Interviewer: The starting design is a 64-residue minibinder against a bacterial demethylmenaquinone methyltransferase.

Target sequence: MFAEIAPRYDFLNHLLSAGVDIYWRRRTASRVLPLPEGPILDVCAGTGDLSFALNRRFRGKRRIVATDFCRPMLAIGRRKALKQRCEPIAWLEADTLQLPFPDDTFALVCVAFGLRNVADTDAGLAEMVRTTKPGGKVAILEFTLPRGVLGKLYAWYFHRVLPRIGQALAGNRYSAYNYLPASVSEFPQYEGLCRRMEAAGLHSAVFFPMTFGIATLYIGSK

Starting binder sequence: MKPTDKDLKEVAKVMKDLIPSWTEEEFNKASKGRTITLLTPNGFVKIPMEELKKKYSYKDIKKL

Here is the predicted structure of the unmutated complex.
Amino acid sequence: MFAEIAPRYDFLNHLLSAGVDIYWRRRTASRVLPLPEGPILDVCAGTGDLSFALNRRFRGKRRIVATDFCRPMLAIGRRKALKQRCEPIAWLEADTLQLPFPDDTFALVCVAFGLRNVADTDAGLAEMVRTTKPGGKVAILEFTLPRGVLGKLYAWYFHRVLPRIGQALAGNRYSAYNYLPASVSEFPQYEGLCRRMEAAGLHSAVFFPMTFGIATLYIGSK
Amino acid sequence: MKPTDKDLKEVAKVMKDLIPSWTEEEFNKASKGRTITLLTPNGFVKIPMEELKKKYSYKDIKKL
């Protein structure tokens, strides 16, 4: 039982206090560099955490357009942006399968933890690639199934233990970790997603596993 | 429901940031038949690009 492994207790507390998903988004914002000039599109933005990480990375100098189908999530994101004085983010309702933007518009088109929920993954990728300008990048941050024994053990902890601790400390704030969708196992991962990205028109698609393979960043160039 | 002049200005500012290298012809082709659904302080507003272009020409947007 993890409670019997005292040397890892400080590590677990650090993860709880920092929020591992915040770390993943910060690493995403760093790894997409360099980028050509131009605006950034965050599809399936939810409450905007990836947009905020990108805005901090670029010191507010790039236009970020945050889109999501879920209006309540966007409303929360806009309120968070106002509290942080986070300009220049525009909050638009959009379906990732029919983005309301022209071809070749954005220097970066990115998504964090949303692509697996799009009804047609290849169609969503095609729209993301279509709206990316030549020389730009598409970045995808998604949950993955860990490949190693240590990763599988940590994934068990992440999905079974952390939600209970978070529930005890912060009510339902960590309950989102209880809801890792079964779709993670059915969604293309690692080389499989890179092949889909290349089939959609990207080149040099690569992936970077993080936190023992619980989350993976994929980057392809247009 | 109906976009205000403030809503149109907000979308125009977003468009300015999206079109820095486009010609006017490219802008007109790219905006034909498109609608932007913007979150404003008063809620979500649908803004047809044709309605935006009645108030803000390509040149007006570039000057913002």

How does it sit on the target?

Designer: Every structure and effect on binding here is a computer prediction, not a measurement. The binder's first strand pairs with a target strand, with backbone hydrogen bonds from binder T37 and L39 to target E93 and W91. On one side, binder L39 and F44 lean on the target helix carrying R71, L74 and R78. On the other, binder L18 nestles among target loop residues P39, F101, T105 and F106, and binder D17 forms a salt bridge with target R63.

Interviewer: The first design is T37→L + F44→Q. Binder T37 lies against target E93, and F44, on the second strand, covers target R71, L74 and E93. What happens?

Designer: The pair is predicted to destabilize the complex severely, so the start remains the current lead. The binder cannot be placed reliably, and this design alone cannot separate the two swaps.

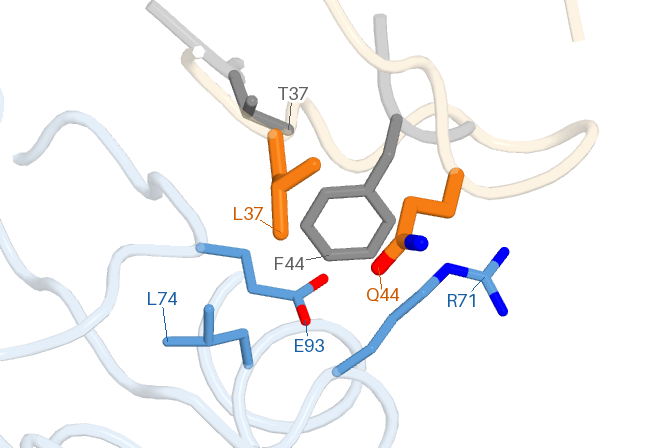
T37→L + F44→Q beside target R71, L74 and E93, with old side chains gray, new ones orange and target residues blue. These views use one predicted model apiece and draw its polar contacts as dashes; the text goes by what most predictions agree on, which may be fewer bonds.

Interviewer: What about L38→D? That first-strand leucine only grazes target W91 and L92.

Designer: A large destabilization is predicted, with no dependable placement of the binder. Aspartate is charged and poorly suited to strands, so it may unsettle the binder's fold or its pairing edge.

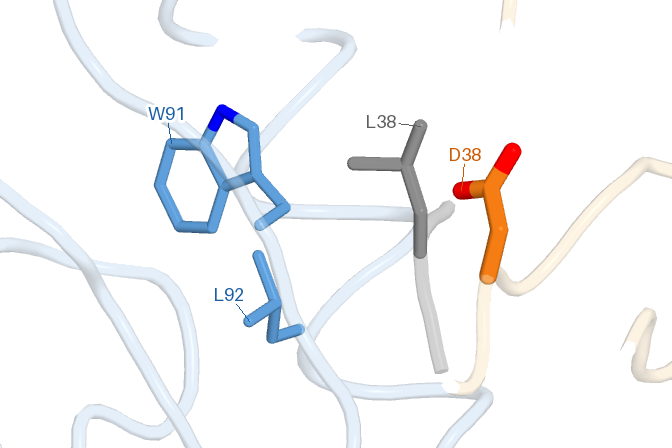
L38→D, laid onto the earlier design's pose, near target W91 and L92.

Interviewer: And F44→Q alone, replacing the ring over target R71, L74 and E93?

Designer: By itself it is predicted to destabilize the complex greatly, again leaving the pose uncertain. The ring probably shields target L74 and the carbon stems of its charged neighbours, which polar glutamine would do poorly.

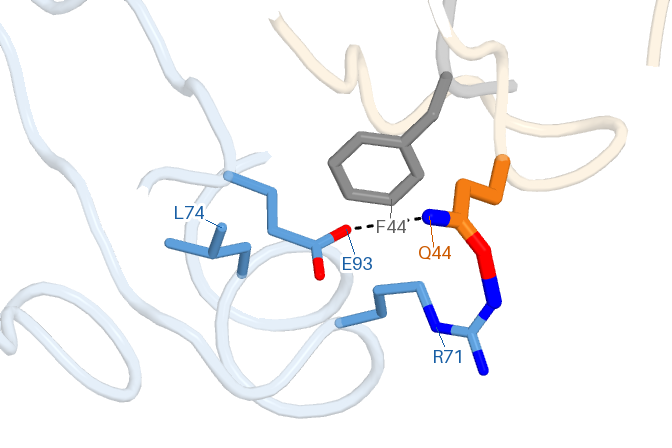
F44→Q with target R71, L74 and E93.

Interviewer: Binder A30, in the second helix, touches target P102. What does A30→W do?

Designer: It is predicted to stabilize the complex substantially, and this design becomes the current lead. Tryptophan spans target P100, F101 and P102, and the likely benefit is its broad ring lying against the prolines. Elsewhere, binder L38 settles against target L92, and binder R34 no longer sits near the like charge of target R130.

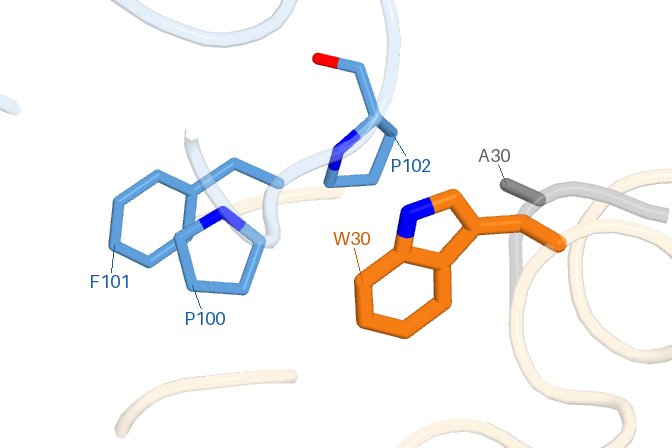
A30→W with target P100, F101 and P102.

Interviewer: Next is P41→E, in a binder loop that just brushes target R78.

Designer: The prediction is a more stable complex, so E41 joins W30 in the current lead. Glutamate also only brushes that arginine. Opposite charges or a more flexible loop could help, but the contacts don't explain the gain.

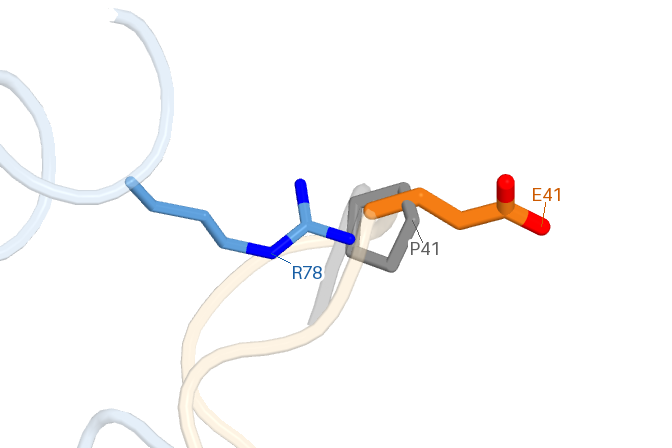
P41→E near target R78.

Interviewer: How does T37→F fare, where threonine both bonds with and rests against target E93?

Designer: It is predicted to destabilize the complex and is dropped. The backbone hydrogen bond survives, but the packing against target E93 goes. The ring may be too bulky for this spot.

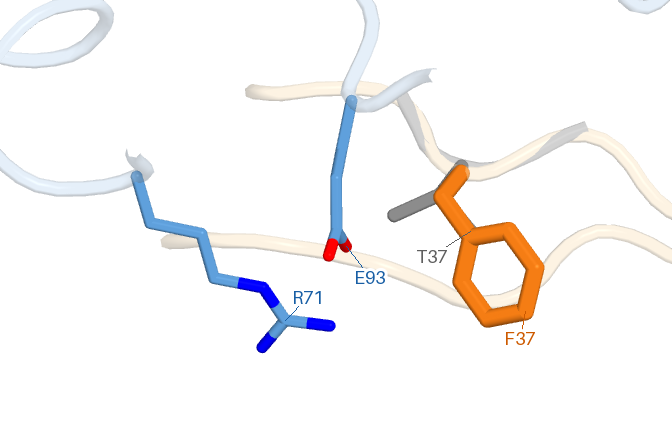
T37→F with target R71 and E93.

Interviewer: Binder S21 sits in a loop with no lasting target contact. What about S21→D?

Designer: Predicted stability is essentially unchanged, and serine stays. Aspartate finds no steady partner either, which probably accounts for that.

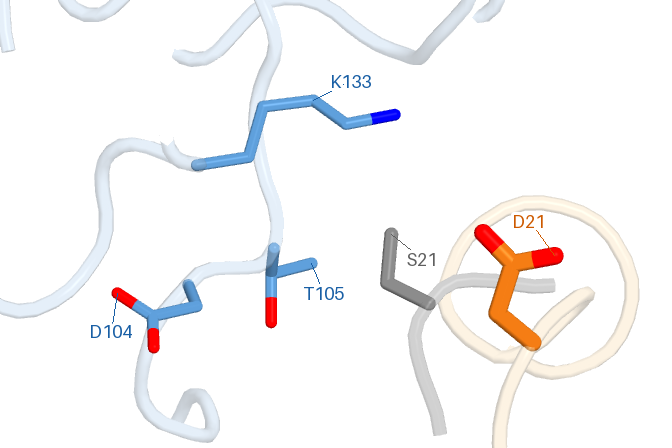
S21→D near target D104, T105 and K133.

Interviewer: L18→F changes the first-helix residue tucked among target P39, F101, T105 and F106. What follows?

Designer: The complex is predicted to be strongly destabilized. Phenylalanine meets the same residues, so the contacts alone give no reason. I infer that a larger, rigid ring fits this hollow less well than leucine.

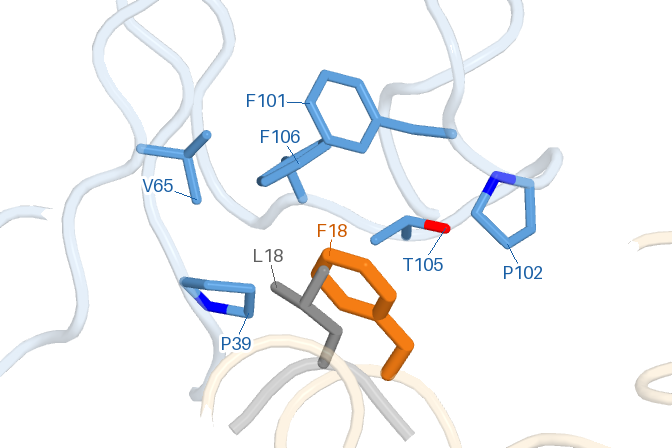
L18→F among target P39, V65, F101, P102, T105 and F106.

Interviewer: On the same helix, V14 lightly touches target R63, V65 and A90. What does V14→E bring?

Designer: A large predicted destabilization, even though glutamate forms a salt bridge with target R63. Putting a charge near the nonpolar V65 and A90 of the target may cost more than the bridge returns.

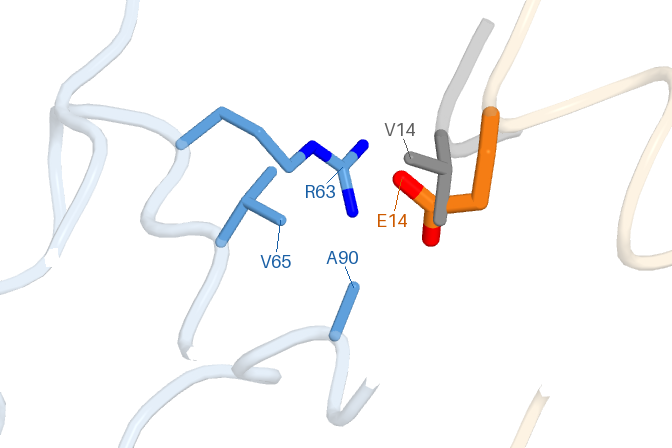
V14→E with target R63, V65 and A90.

Interviewer: Consider I36→V + L39→V. In the current lead, I36 rests on target L92, and L39 on target L74, A75, R78 and W91.

Designer: Together they are predicted to destabilize the complex. V36 keeps its partner. V39 keeps the strand pairing and adds a backbone hydrogen bond to target R78, but loses target A75, while binder F44 slips off target L74 and E93. Shorter side chains seem to loosen this patch, though neither swap can be blamed alone.

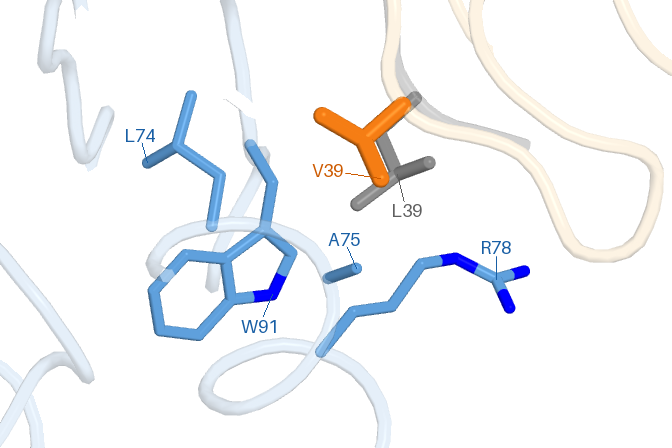
L39→V with target L74, A75, R78 and W91.

Interviewer: And I36→F + L38→M, where both old residues lean on target L92?

Designer: The complex is predicted to be about as stable as before, so neither is kept. Both still touch target L92, and F36 also reaches target P100 and F101, but binder F44 loses target E93. The gains and losses may cancel.

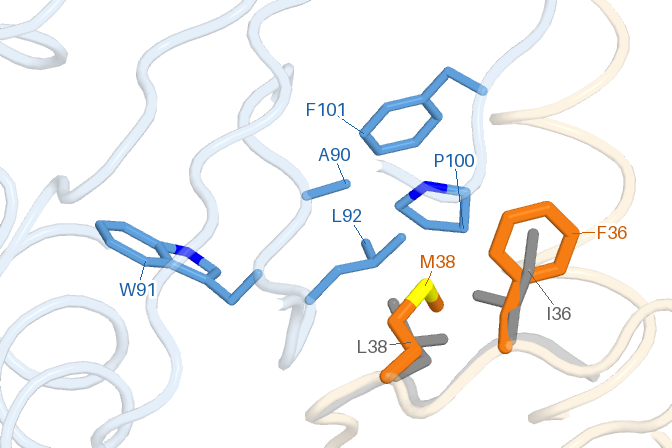
I36→F + L38→M with target A90, W91, L92, P100 and F101.

Interviewer: What about S21→D + W22→K? The serine has no steady partner, and the neighbouring loop tryptophan lies against target P102.

Designer: This pair is predicted to stabilize the complex, and both swaps enter the current lead. D21 now forms a salt bridge with target K133, while K22 hydrogen bonds to the backbone of target D103 and D104. Since S21→D alone was neutral, lysine may help directly or let the loop bring aspartate into reach. No design has W22→K alone.

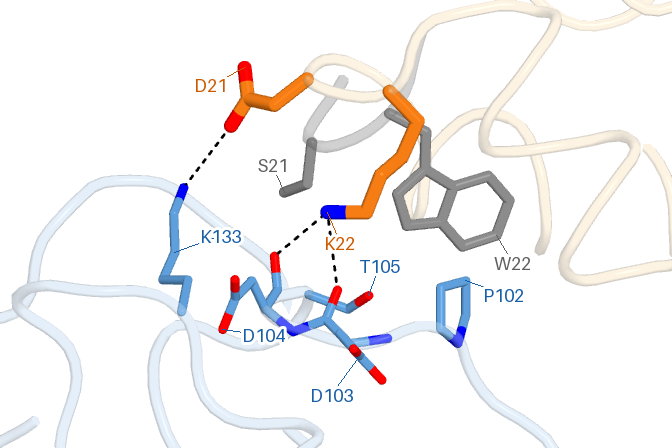
S21→D + W22→K with target P102, D103, D104, T105 and K133.

Interviewer: Binder E41 still only skims target R78. What happens with E41→A?

Designer: Predicted stability hardly moves, and E41 stays. Alanine skims the same arginine. That argues against charge as the source of the earlier gain and suggests that removing proline mattered more.

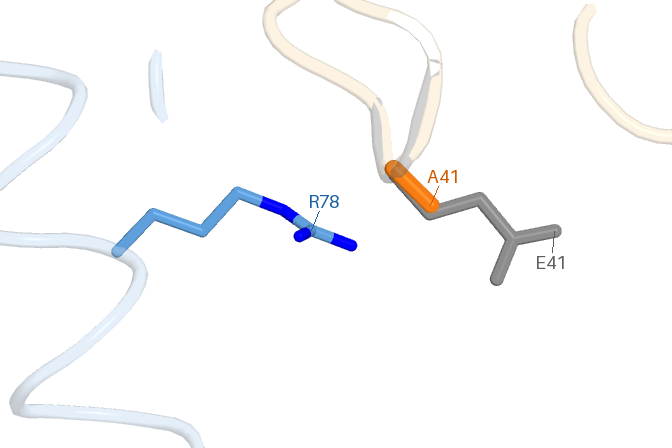
E41→A near target R78.

Interviewer: And T37→N, at the strand position against target E93?

Designer: No real change is predicted, so threonine remains. Asparagine keeps the backbone bond and loses the packing, just as phenylalanine did. Phenylalanine's penalty therefore more likely reflects its bulk than that lost contact.

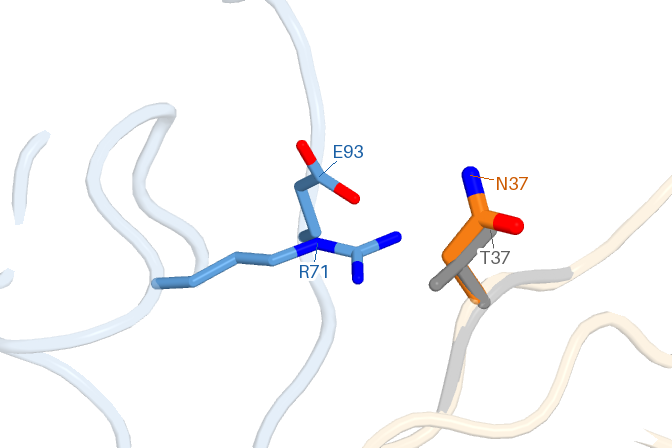
T37→N with target R71 and E93.

Interviewer: W30→I replaces the ring lying across target P100, F101 and P102. How does that design do?

Designer: It is predicted to destabilize the complex sharply. Isoleucine reaches only target P102, as alanine did. Being hydrophobic is apparently not enough without the breadth to cover the loop.

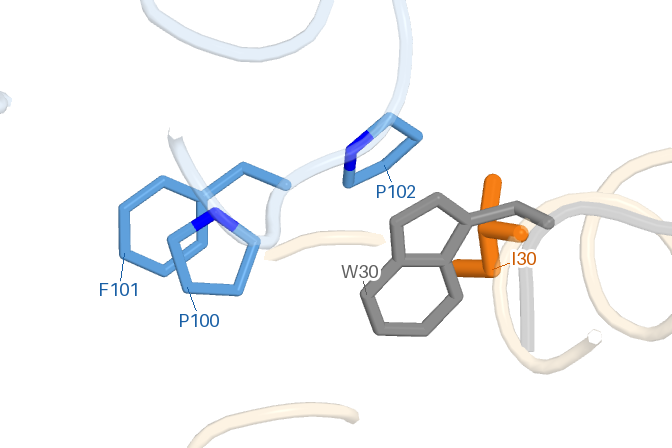
W30→I with target P100, F101 and P102.

Interviewer: What of L18→V, in the hollow formed by target P39, F101, T105 and F106?

Designer: Destabilization is predicted. Valine holds on to target T105 and F106 but loses P39 and F101, while binder K22 picks up target P102. Valine seems too short, where phenylalanine seemed too large.

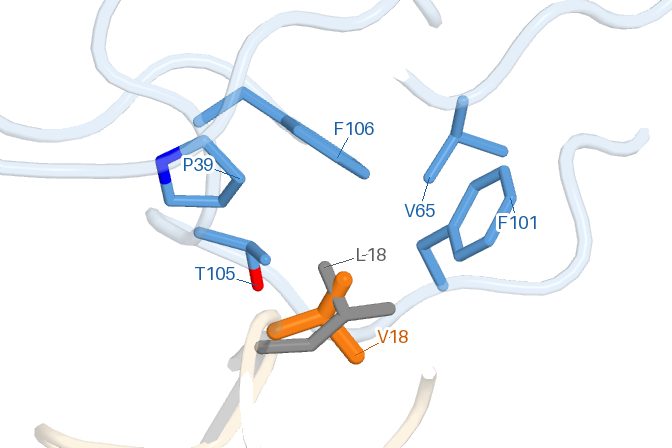
L18→V among target P39, V65, F101, T105 and F106.

Interviewer: Take L18→P + L38→P. One leucine fills that hollow, and the other now lightly touches target W91 and L92.

Designer: The prediction is a heavily destabilized complex. P18 has no lasting target contact, and P38 stays marginal. Binder I36 loses target P100, although W30 gains a hydrogen bond to the backbone of target F101. Proline lacks a backbone NH and could disturb both helix and strand, but the two effects can't be separated.

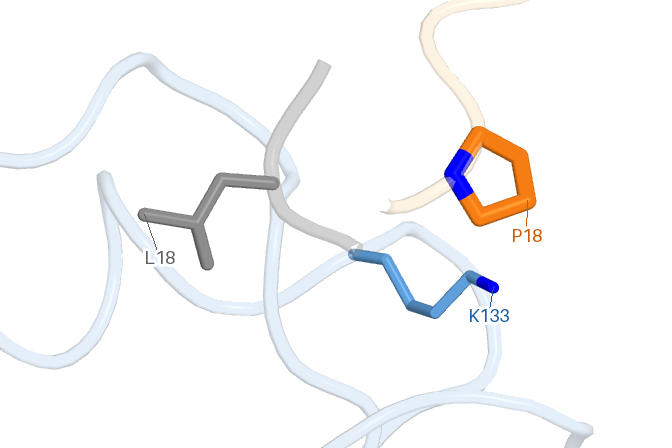
L18→P, with the old binder laid onto the new pose and target K133 drawn.

Interviewer: And T37→V, changing the threonine alongside target E93?

Designer: It is predicted to leave stability much the same, and the current lead stands. Valine has nearly threonine's shape and keeps both the backbone bond and the packing, so the hydroxyl appears dispensable.

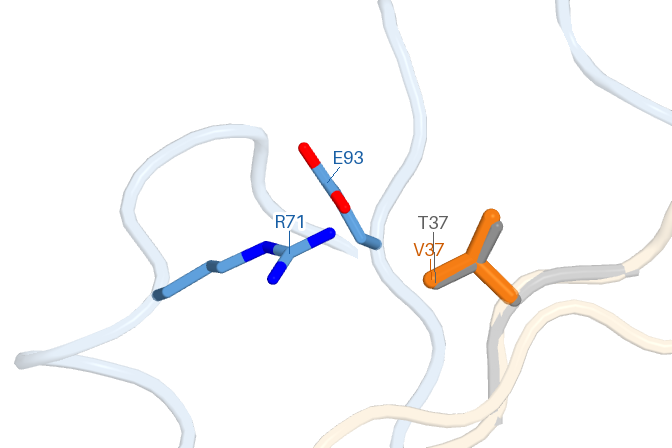
T37→V with target R71 and E93.

Interviewer: Which design ranks highest overall?

Designer: The one carrying S21→D + W22→K + A30→W + P41→E, which is predicted to form a far more stable complex than the start, with a confidently modelled interface.

Its sequence is: MKPTDKDLKEVAKVMKDLIPDKTEEEFNKWSKGRTITLLTENGFVKIPMEELKKKYSYKDIKKL

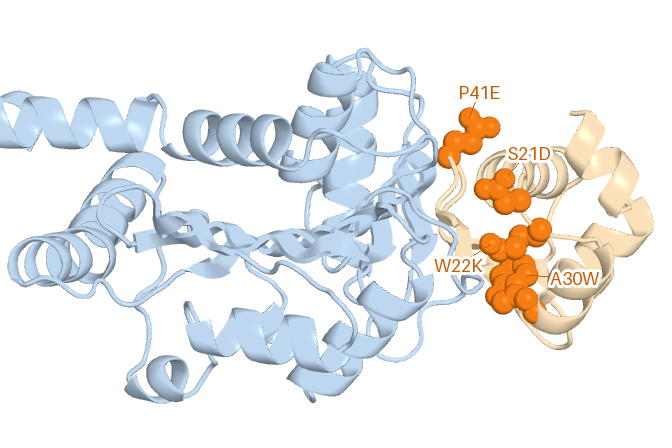
The whole final complex, with the target pale blue, the binder pale orange and the side chains that differ from the start as orange spheres.

Interviewer: So what does this target want from a binder?

Designer: The predictions favor a strand paired with target W91 and E93 through binder positions 39 and 37, with well-fitted nonpolar side chains on both flanks. Toward the target helix, that means the ring of F44 and probably the full length of L39. Toward the target loops, it means leucine at binder position 18 and a broad tryptophan at 30, with I36 resting on target L92 and P100.

At the rim, the favored design pairs binder D17 with target R63, and uses D21 and K22 together to reach target K133 and the nearby loop backbone. Binder position 37 accepts threonine, valine or asparagine, and 41 accepts glutamate or alanine.

The predictions disfavor a negative charge at binder position 14 or 38, phenylalanine at 18 or 37, smaller residues at 18 or 30, glutamine at 44, and shortening 36 and 39 together. They also argue against proline, whether at 41 or at 18 and 38 together.